# Tuning a nanobody against acylphosphatase

The nanobody covers a patch of acylphosphatase from an unclassified Nesterenkonia that is mostly β-strand, bordered by a helix and a loop. Charged side chains mingle there with small nonpolar ones and a tryptophan.

Target sequence: MSDSPPETSADQPSRDARLLRISGRVQGVTYRASAARQAQRIGVDGWVRNTPDGDVEALVSGEATAVEEFISWCWSGPRPARVDAVAEQIPSSQQLAELDVVRDPGENSAAPKFSVRR

Starting nanobody: QVQLVESGGGLVQAGDSLTLSCAASGRTDEILTMGWFRQHPGKEREFVASIRWRGSSTYYADSVKGRFTISRDDVKNMVYLQMNSLKPEDTAVYYCAASEAIVRGPSEKFYPYWGQGTQVTVSS

In silico complex, binder last:
Amino acid sequence: MSDSPPETSADQPSRDARLLRISGRVQGVTYRASAARQAQRIGVDGWVRNTPDGDVEALVSGEATAVEEFISWCWSGPRPARVDAVAEQIPSSQQLAELDVVRDPGENSAAPKFSVRR
Amino acid sequence: QVQLVESGGGLVQAGDSLTLSCAASGRTDEILTMGWFRQHPGKEREFVASIRWRGSSTYYADSVKGRFTISRDDVKNMVYLQMNSLKPEDTAVYYCAASEAIVRGPSEKFYPYWGQGTQVTVSS
Repeated sequence: MSDSPPETSADQPSRDARLLRISGRVQGVTYRASAARQAQRIGVDGWVRNTPDGDVEALVSGEATAVEEFISWCWSGPRPARVDAVAEQIPSSQQLAELDVVRDPGENSAAPKFSVRR
Repeated sequence: QVQLVESGGGLVQAGDSLTLSCAASGRTDEILTMGWFRQHPGKEREFVASIRWRGSSTYYADSVKGRFTISRDDVKNMVYLQMNSLKPEDTAVYYCAASEAIVRGPSEKFYPYWGQGTQVTVSS
């Protein structure tokens, strides 16, 4: 039994995961739908949701450069959005475990697995 | 759990330079962003500059670009704001702020830790 799984596997390409919070005029402006389209284009897994306090929150994982590209897009957002801040954090242990379930090594589909959540 | 103490404020004349310091203490090992904000009399607090902890990325408000420089000393857990070519419009209480997240943008929303502030007064 593993008592302490590694943060990154030595057997895998450079992978990254981030919990993102986006503030500004970011709800009600198609932000979540646009983020999902960008996740598919860029090739990251995860999800996006609105928060009760008016932010957008996203959990993303993938190749390090793809994650950075997604974060960079978060600053633009869809045209109606106005982004005031983007915060990046290391995901919690539970969130990291959630990302591992979303995409196993050797999965047959190359398509990103990214969803919009409530 | 993180405490921030600013120092170095004071009264100066227009055109002078001044360096503000911010000492961070407590549980600082998870801090990823430090920043400076300022509050003019009767106004809302506004962003001045930020720096990533352990990185080189810095960001500045347009009103201070080219005049102010943010820097850090990771060993001493210090953040500095070098302010050159000061103007009366720079008169404000200056606050040091910190976040456990990498924060970009002018909003103070994602900074949970704040100092008490230090007054900078620039006379004409």

All structures and effects described here come from computation, and none has been measured. Numbering is sequential along each chain and follows no antibody scheme.

The starting nanobody, our first working design, meets the target through its CDR3 loop, using A101, I102, R104, S107, K109 and F110. Every mutation is in the nanobody, and each candidate is built on and compared with the current working design.

## 1. What does I102L/F110I do?

It ranks far worse, and no reliable binding mode emerges. In the working design, I102 shares a backbone hydrogen bond with target E88, while F110 lies against target R21, S23, A85 and A87. Branched isoleucine may cover that patch less well than a flat ring.

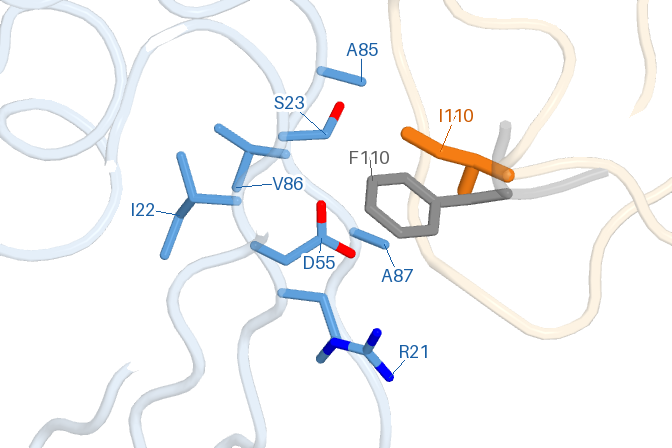
F110I overlaid on the earlier pose, with the old side chain gray, the new one orange, and target residues including R21, S23 and A87 blue. These views use one predicted model apiece and draw its polar contacts as dashes; the text follows the consensus of the predictions, so the two can differ.

## 2. How does G105R/S107N fare?

The pair is predicted to be strongly deleterious, leaving the nanobody's placement uncertain. Before mutation, G105 grazes target W75, D84 and A85, and S107 rests against D84. Larger side chains may crowd this close approach.

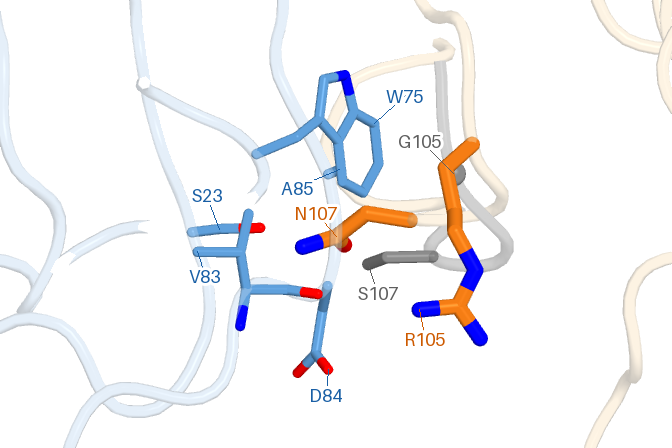
G105R/S107N overlaid on the earlier pose, near target W75, D84 and A85.

## 3. What comes of I102Y/F110M?

This candidate ranks much worse and cannot be placed confidently. Tyrosine adds bulk beside target E88, and methionine replaces the ring over target A85 and A87 with a flexible chain. Either could be responsible.

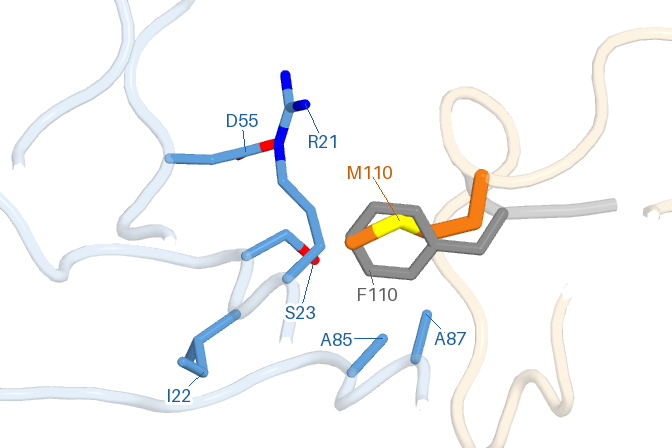
F110M with target R21, S23, A85 and A87.

## 4. Where does I102L/F110Y rank?

It ranks worse. L102 keeps isoleucine's contacts with target E88, and Y110 keeps phenylalanine's while adding a hydrogen bond to target D55. Nanobody R52 also gains a salt bridge to E88. These contacts do not explain the decline.

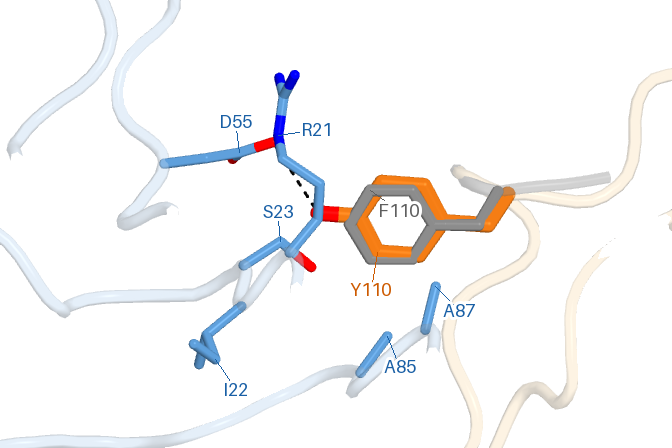
F110Y with target R21, S23 and D55.

## 5. What happens with S107T/F110T?

A strongly deleterious effect is predicted, with no dependable model of the complex. Threonine adds a branch where serine meets target D84, and at 110 it is probably too small to span the surface from target R21 to A87.

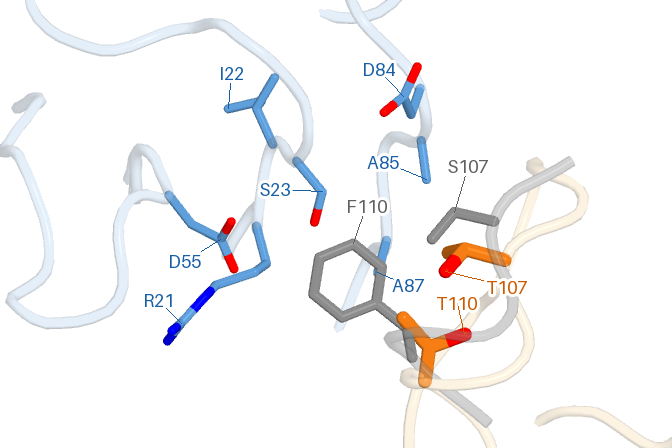
S107T/F110T with target R21, S23, D84 and A87.

## 6. How does A101Y/I102L compare?

It ranks far below the working design, and its orientation is unresolved. A101 originally touches target Q89, so a large ring there might disturb the neighbouring backbone bond to target E88.

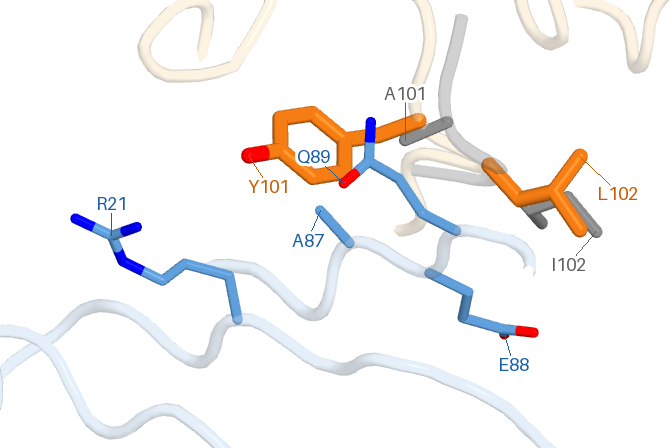
A101Y/I102L beside target A87, E88 and Q89.

## 7. What is the effect of R104K/F110H?

The predicted effect is strongly deleterious, and no convincing complex forms. R104 normally leans on target W75, bonds to the backbone of V86 and forms a salt bridge with E88. Lysine keeps the charge but lacks arginine's flat end, while histidine makes the ring at 110 smaller and more polar. Their effects cannot be separated.

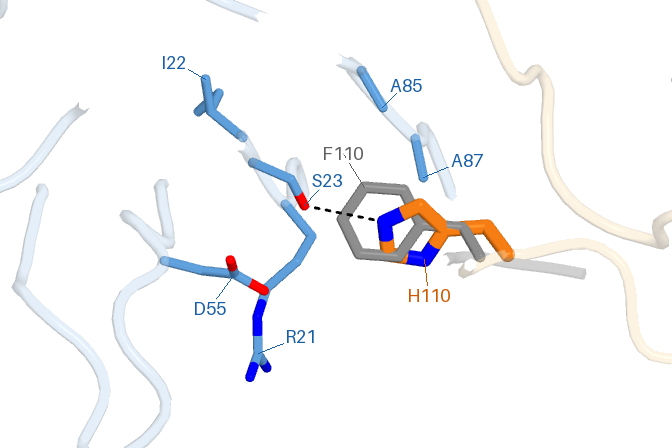
F110H with target R21, S23, D55 and A85.

## 8. What about V103A/G105S?

The ranking is much worse, with no trustworthy placement. V103 only brushes target V86 and A87, and G105 has similarly light contacts. They may matter more for loop shape, since glycine allows backbone angles that other residues resist.

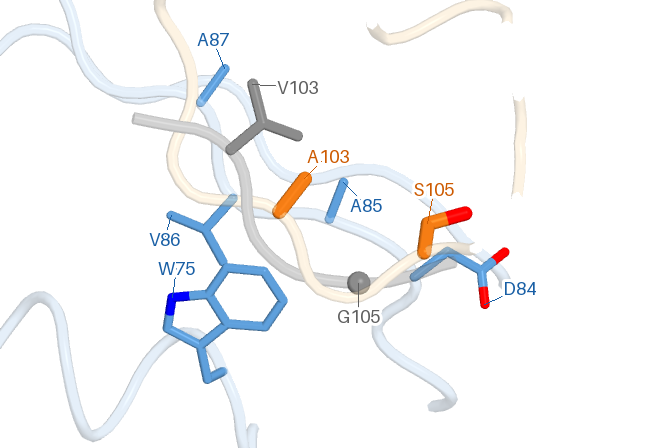
V103A/G105S near target W75, D84, V86 and A87.

## 9. How does R104G/F110M turn out?

It is predicted to be highly deleterious, and the binding mode becomes unclear. Glycine removes the side chain that reaches target W75 and E88, and methionine removes the ring at 110, plausibly weakening two anchors together.

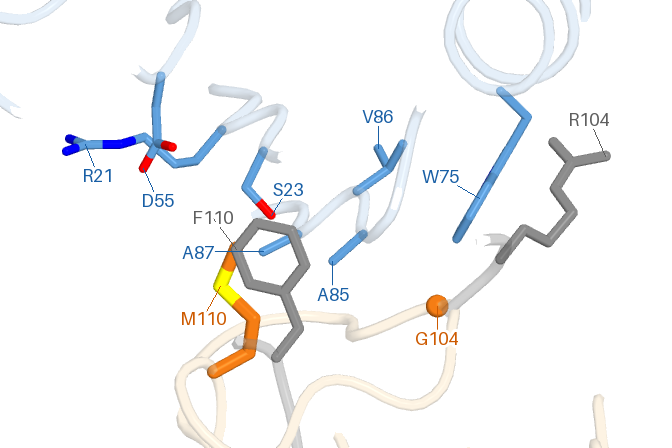
R104G/F110M with target R21, S23, W75 and V86.

## 10. What follows from A101W/S107R?

The candidate ranks far worse and finds no reliable position. Two small residues, facing target Q89 and D84, become very large. Arginine could in principle pair with D84, but crowding may outweigh that attraction.

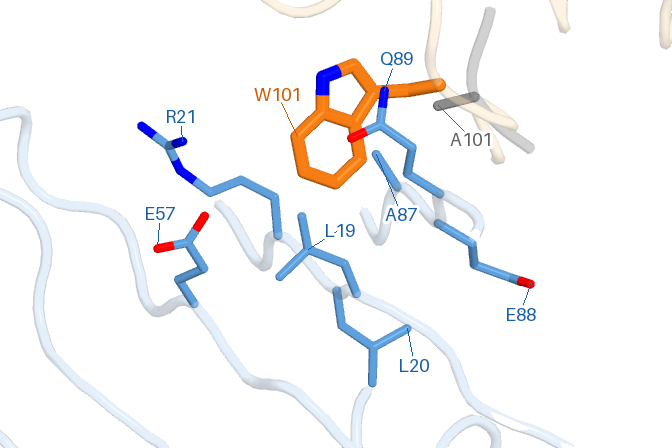
A101W with target L19, R21, E57 and Q89.

## 11. Where does A101P/I102T land?

It lands far lower in the ranking, without a credible docked arrangement. Proline constrains the backbone next to the hydrogen bond with target E88, and threonine offers E88 less nonpolar surface. Either might loosen the pairing.

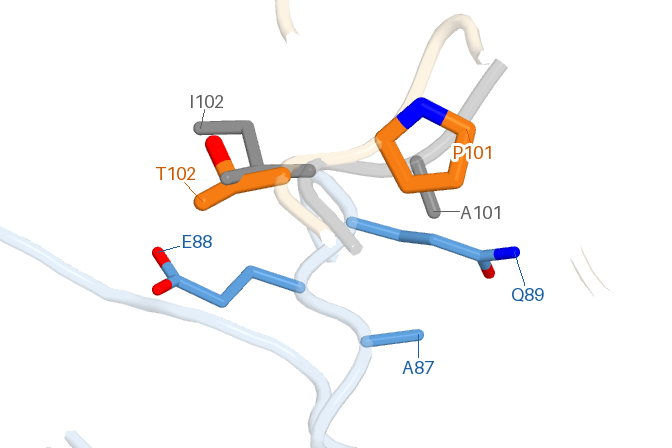
A101P/I102T alongside target A87, E88 and Q89.

## 12. What does R54S/Y59F change?

The pair is predicted to be beneficial and enters the working design. Neither CDR2 position touches the target consistently, before or after, so direct contacts do not explain the gain. In the new model, nanobody S107 has a backbone hydrogen bond to target D84, while R104 retains only its backbone bond to target V86.

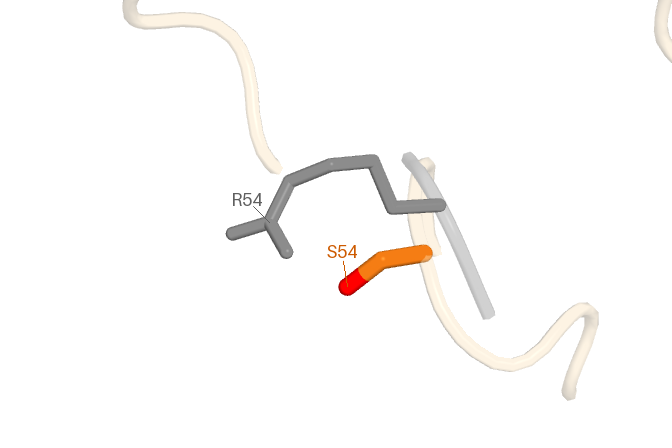
R54S, with no target residue near enough to draw.

## 13. How does A101L/S107T perform?

It ranks far worse. L101 reaches target A87 as well as Q89, and nanobody R104 regains its salt bridge to target E88. However, T107 sits against target A85 and loses serine's packing and backbone bond with D84, which is the likelier source of the cost.

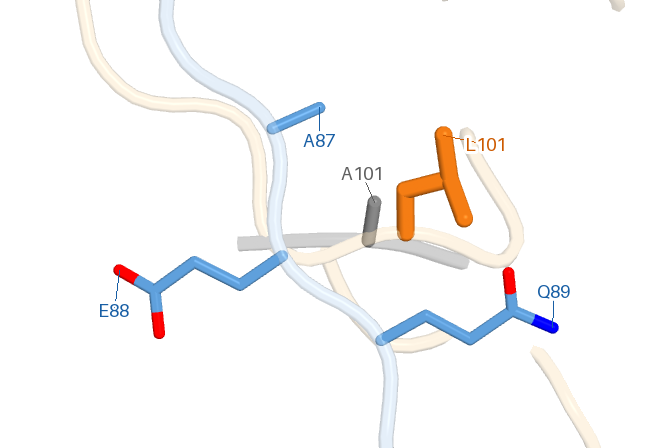
A101L beside target A87, E88 and Q89.

## 14. What results from R104W/F110K?

The prediction is strongly deleterious, with the complex poorly defined. Tryptophan may disrupt the backbone bond from position 104 to target V86, while lysine trades the ring at 110 for a positive charge near target R21.

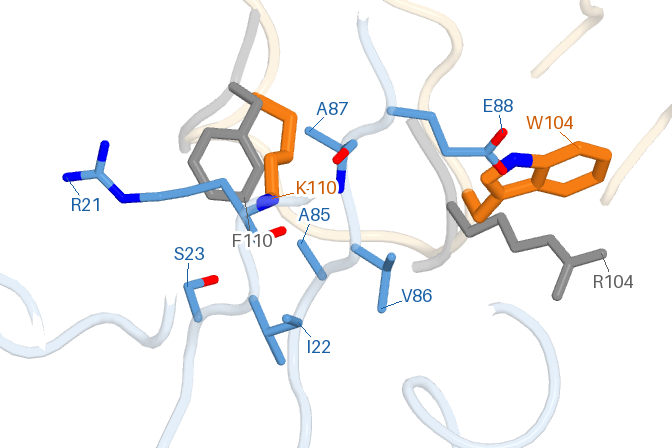
R104W/F110K overlaid on the earlier pose, with target R21, S23, V86 and E88.

## 15. What does I102L/F110Y do on top of R54S/Y59F?

This time it ranks better and is carried forward. L102 preserves the contacts with target E88. Y110 keeps the ring's packing and hydrogen bonds to target D55 and, unlike in candidate 4, to the backbone of target I22 and S23. Those bonds may contribute, though the reversal chiefly suggests that the surrounding sequence matters.

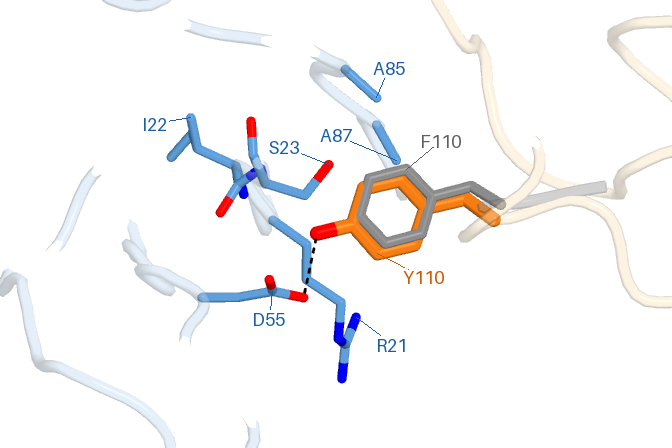
F110Y with target R21, I22, S23 and D55.

## 16. How does P106T/S107T rank?

It ranks much worse. P106 only skims target W75 and D84, whereas T106 gains a backbone hydrogen bond to D84. T107 again gives up D84 for target A85. The recurrence casts suspicion on S107T, although losing proline's rigidity could also hurt.

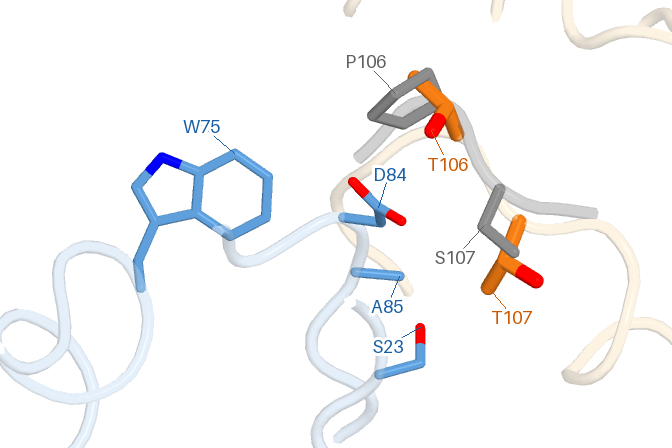
P106T/S107T near target W75, D84 and A85.

## 17. What happens with A101L/Y110F?

This pair is predicted to be beneficial and is kept. L101 adds target A87 to alanine's contact with Q89. F110 loses tyrosine's hydrogen bonds but covers the same residues, so the hydroxyl appears dispensable here, and leucine's extra packing may supply the gain. That further implicates S107T in candidate 13.

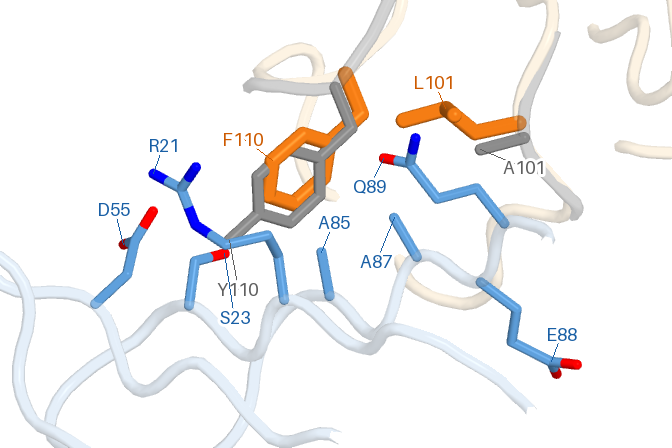
A101L/Y110F with target R21, D55, A87 and Q89.

## What does this target want from a binder?

The best design overall is candidate 17, which carries R54S/Y59F/A101L/I102L. It ranks far better than the start, and its interface is predicted with confidence.

Final sequence: QVQLVESGGGLVQAGDSLTLSCAASGRTDEILTMGWFRQHPGKEREFVASIRWSGSSTFYADSVKGRFTISRDDVKNMVYLQMNSLKPEDTAVYYCAASELLVRGPSEKFYPYWGQGTQVTVSS

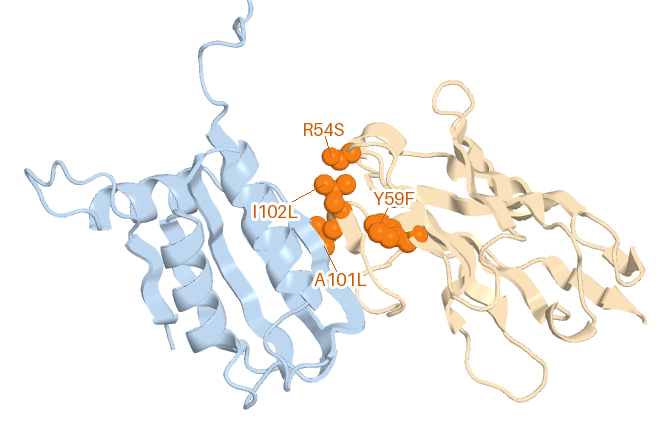
The final complex, with the target pale blue, the nanobody pale orange and side chains that differ from the start as orange spheres.

The predictions favor a CDR3 that follows the target's strand, with backbone hydrogen bonds from nanobody L102, R104 and S107 to target E88, V86 and D84, respectively. Positive side chains complement the acidic surface: nanobody K109 pairs with target D53 and D55, and nanobody R52 with target E88, though neither position is varied.

For packing, they favor phenylalanine or tyrosine at 110 over target R21, S23, A85 and A87, aliphatic residues such as leucine at 101 and 102, and arginine at 104 against target W75. They also favor keeping G105, P106 and S107, along with the CDR2 pair S54 and F59.

The predictions argue against large rings at 101, bigger side chains at 105 or 107, replacing R104, and losing the six-membered ring at 110. Because mutations come in pairs, these preferences for single positions remain inferences.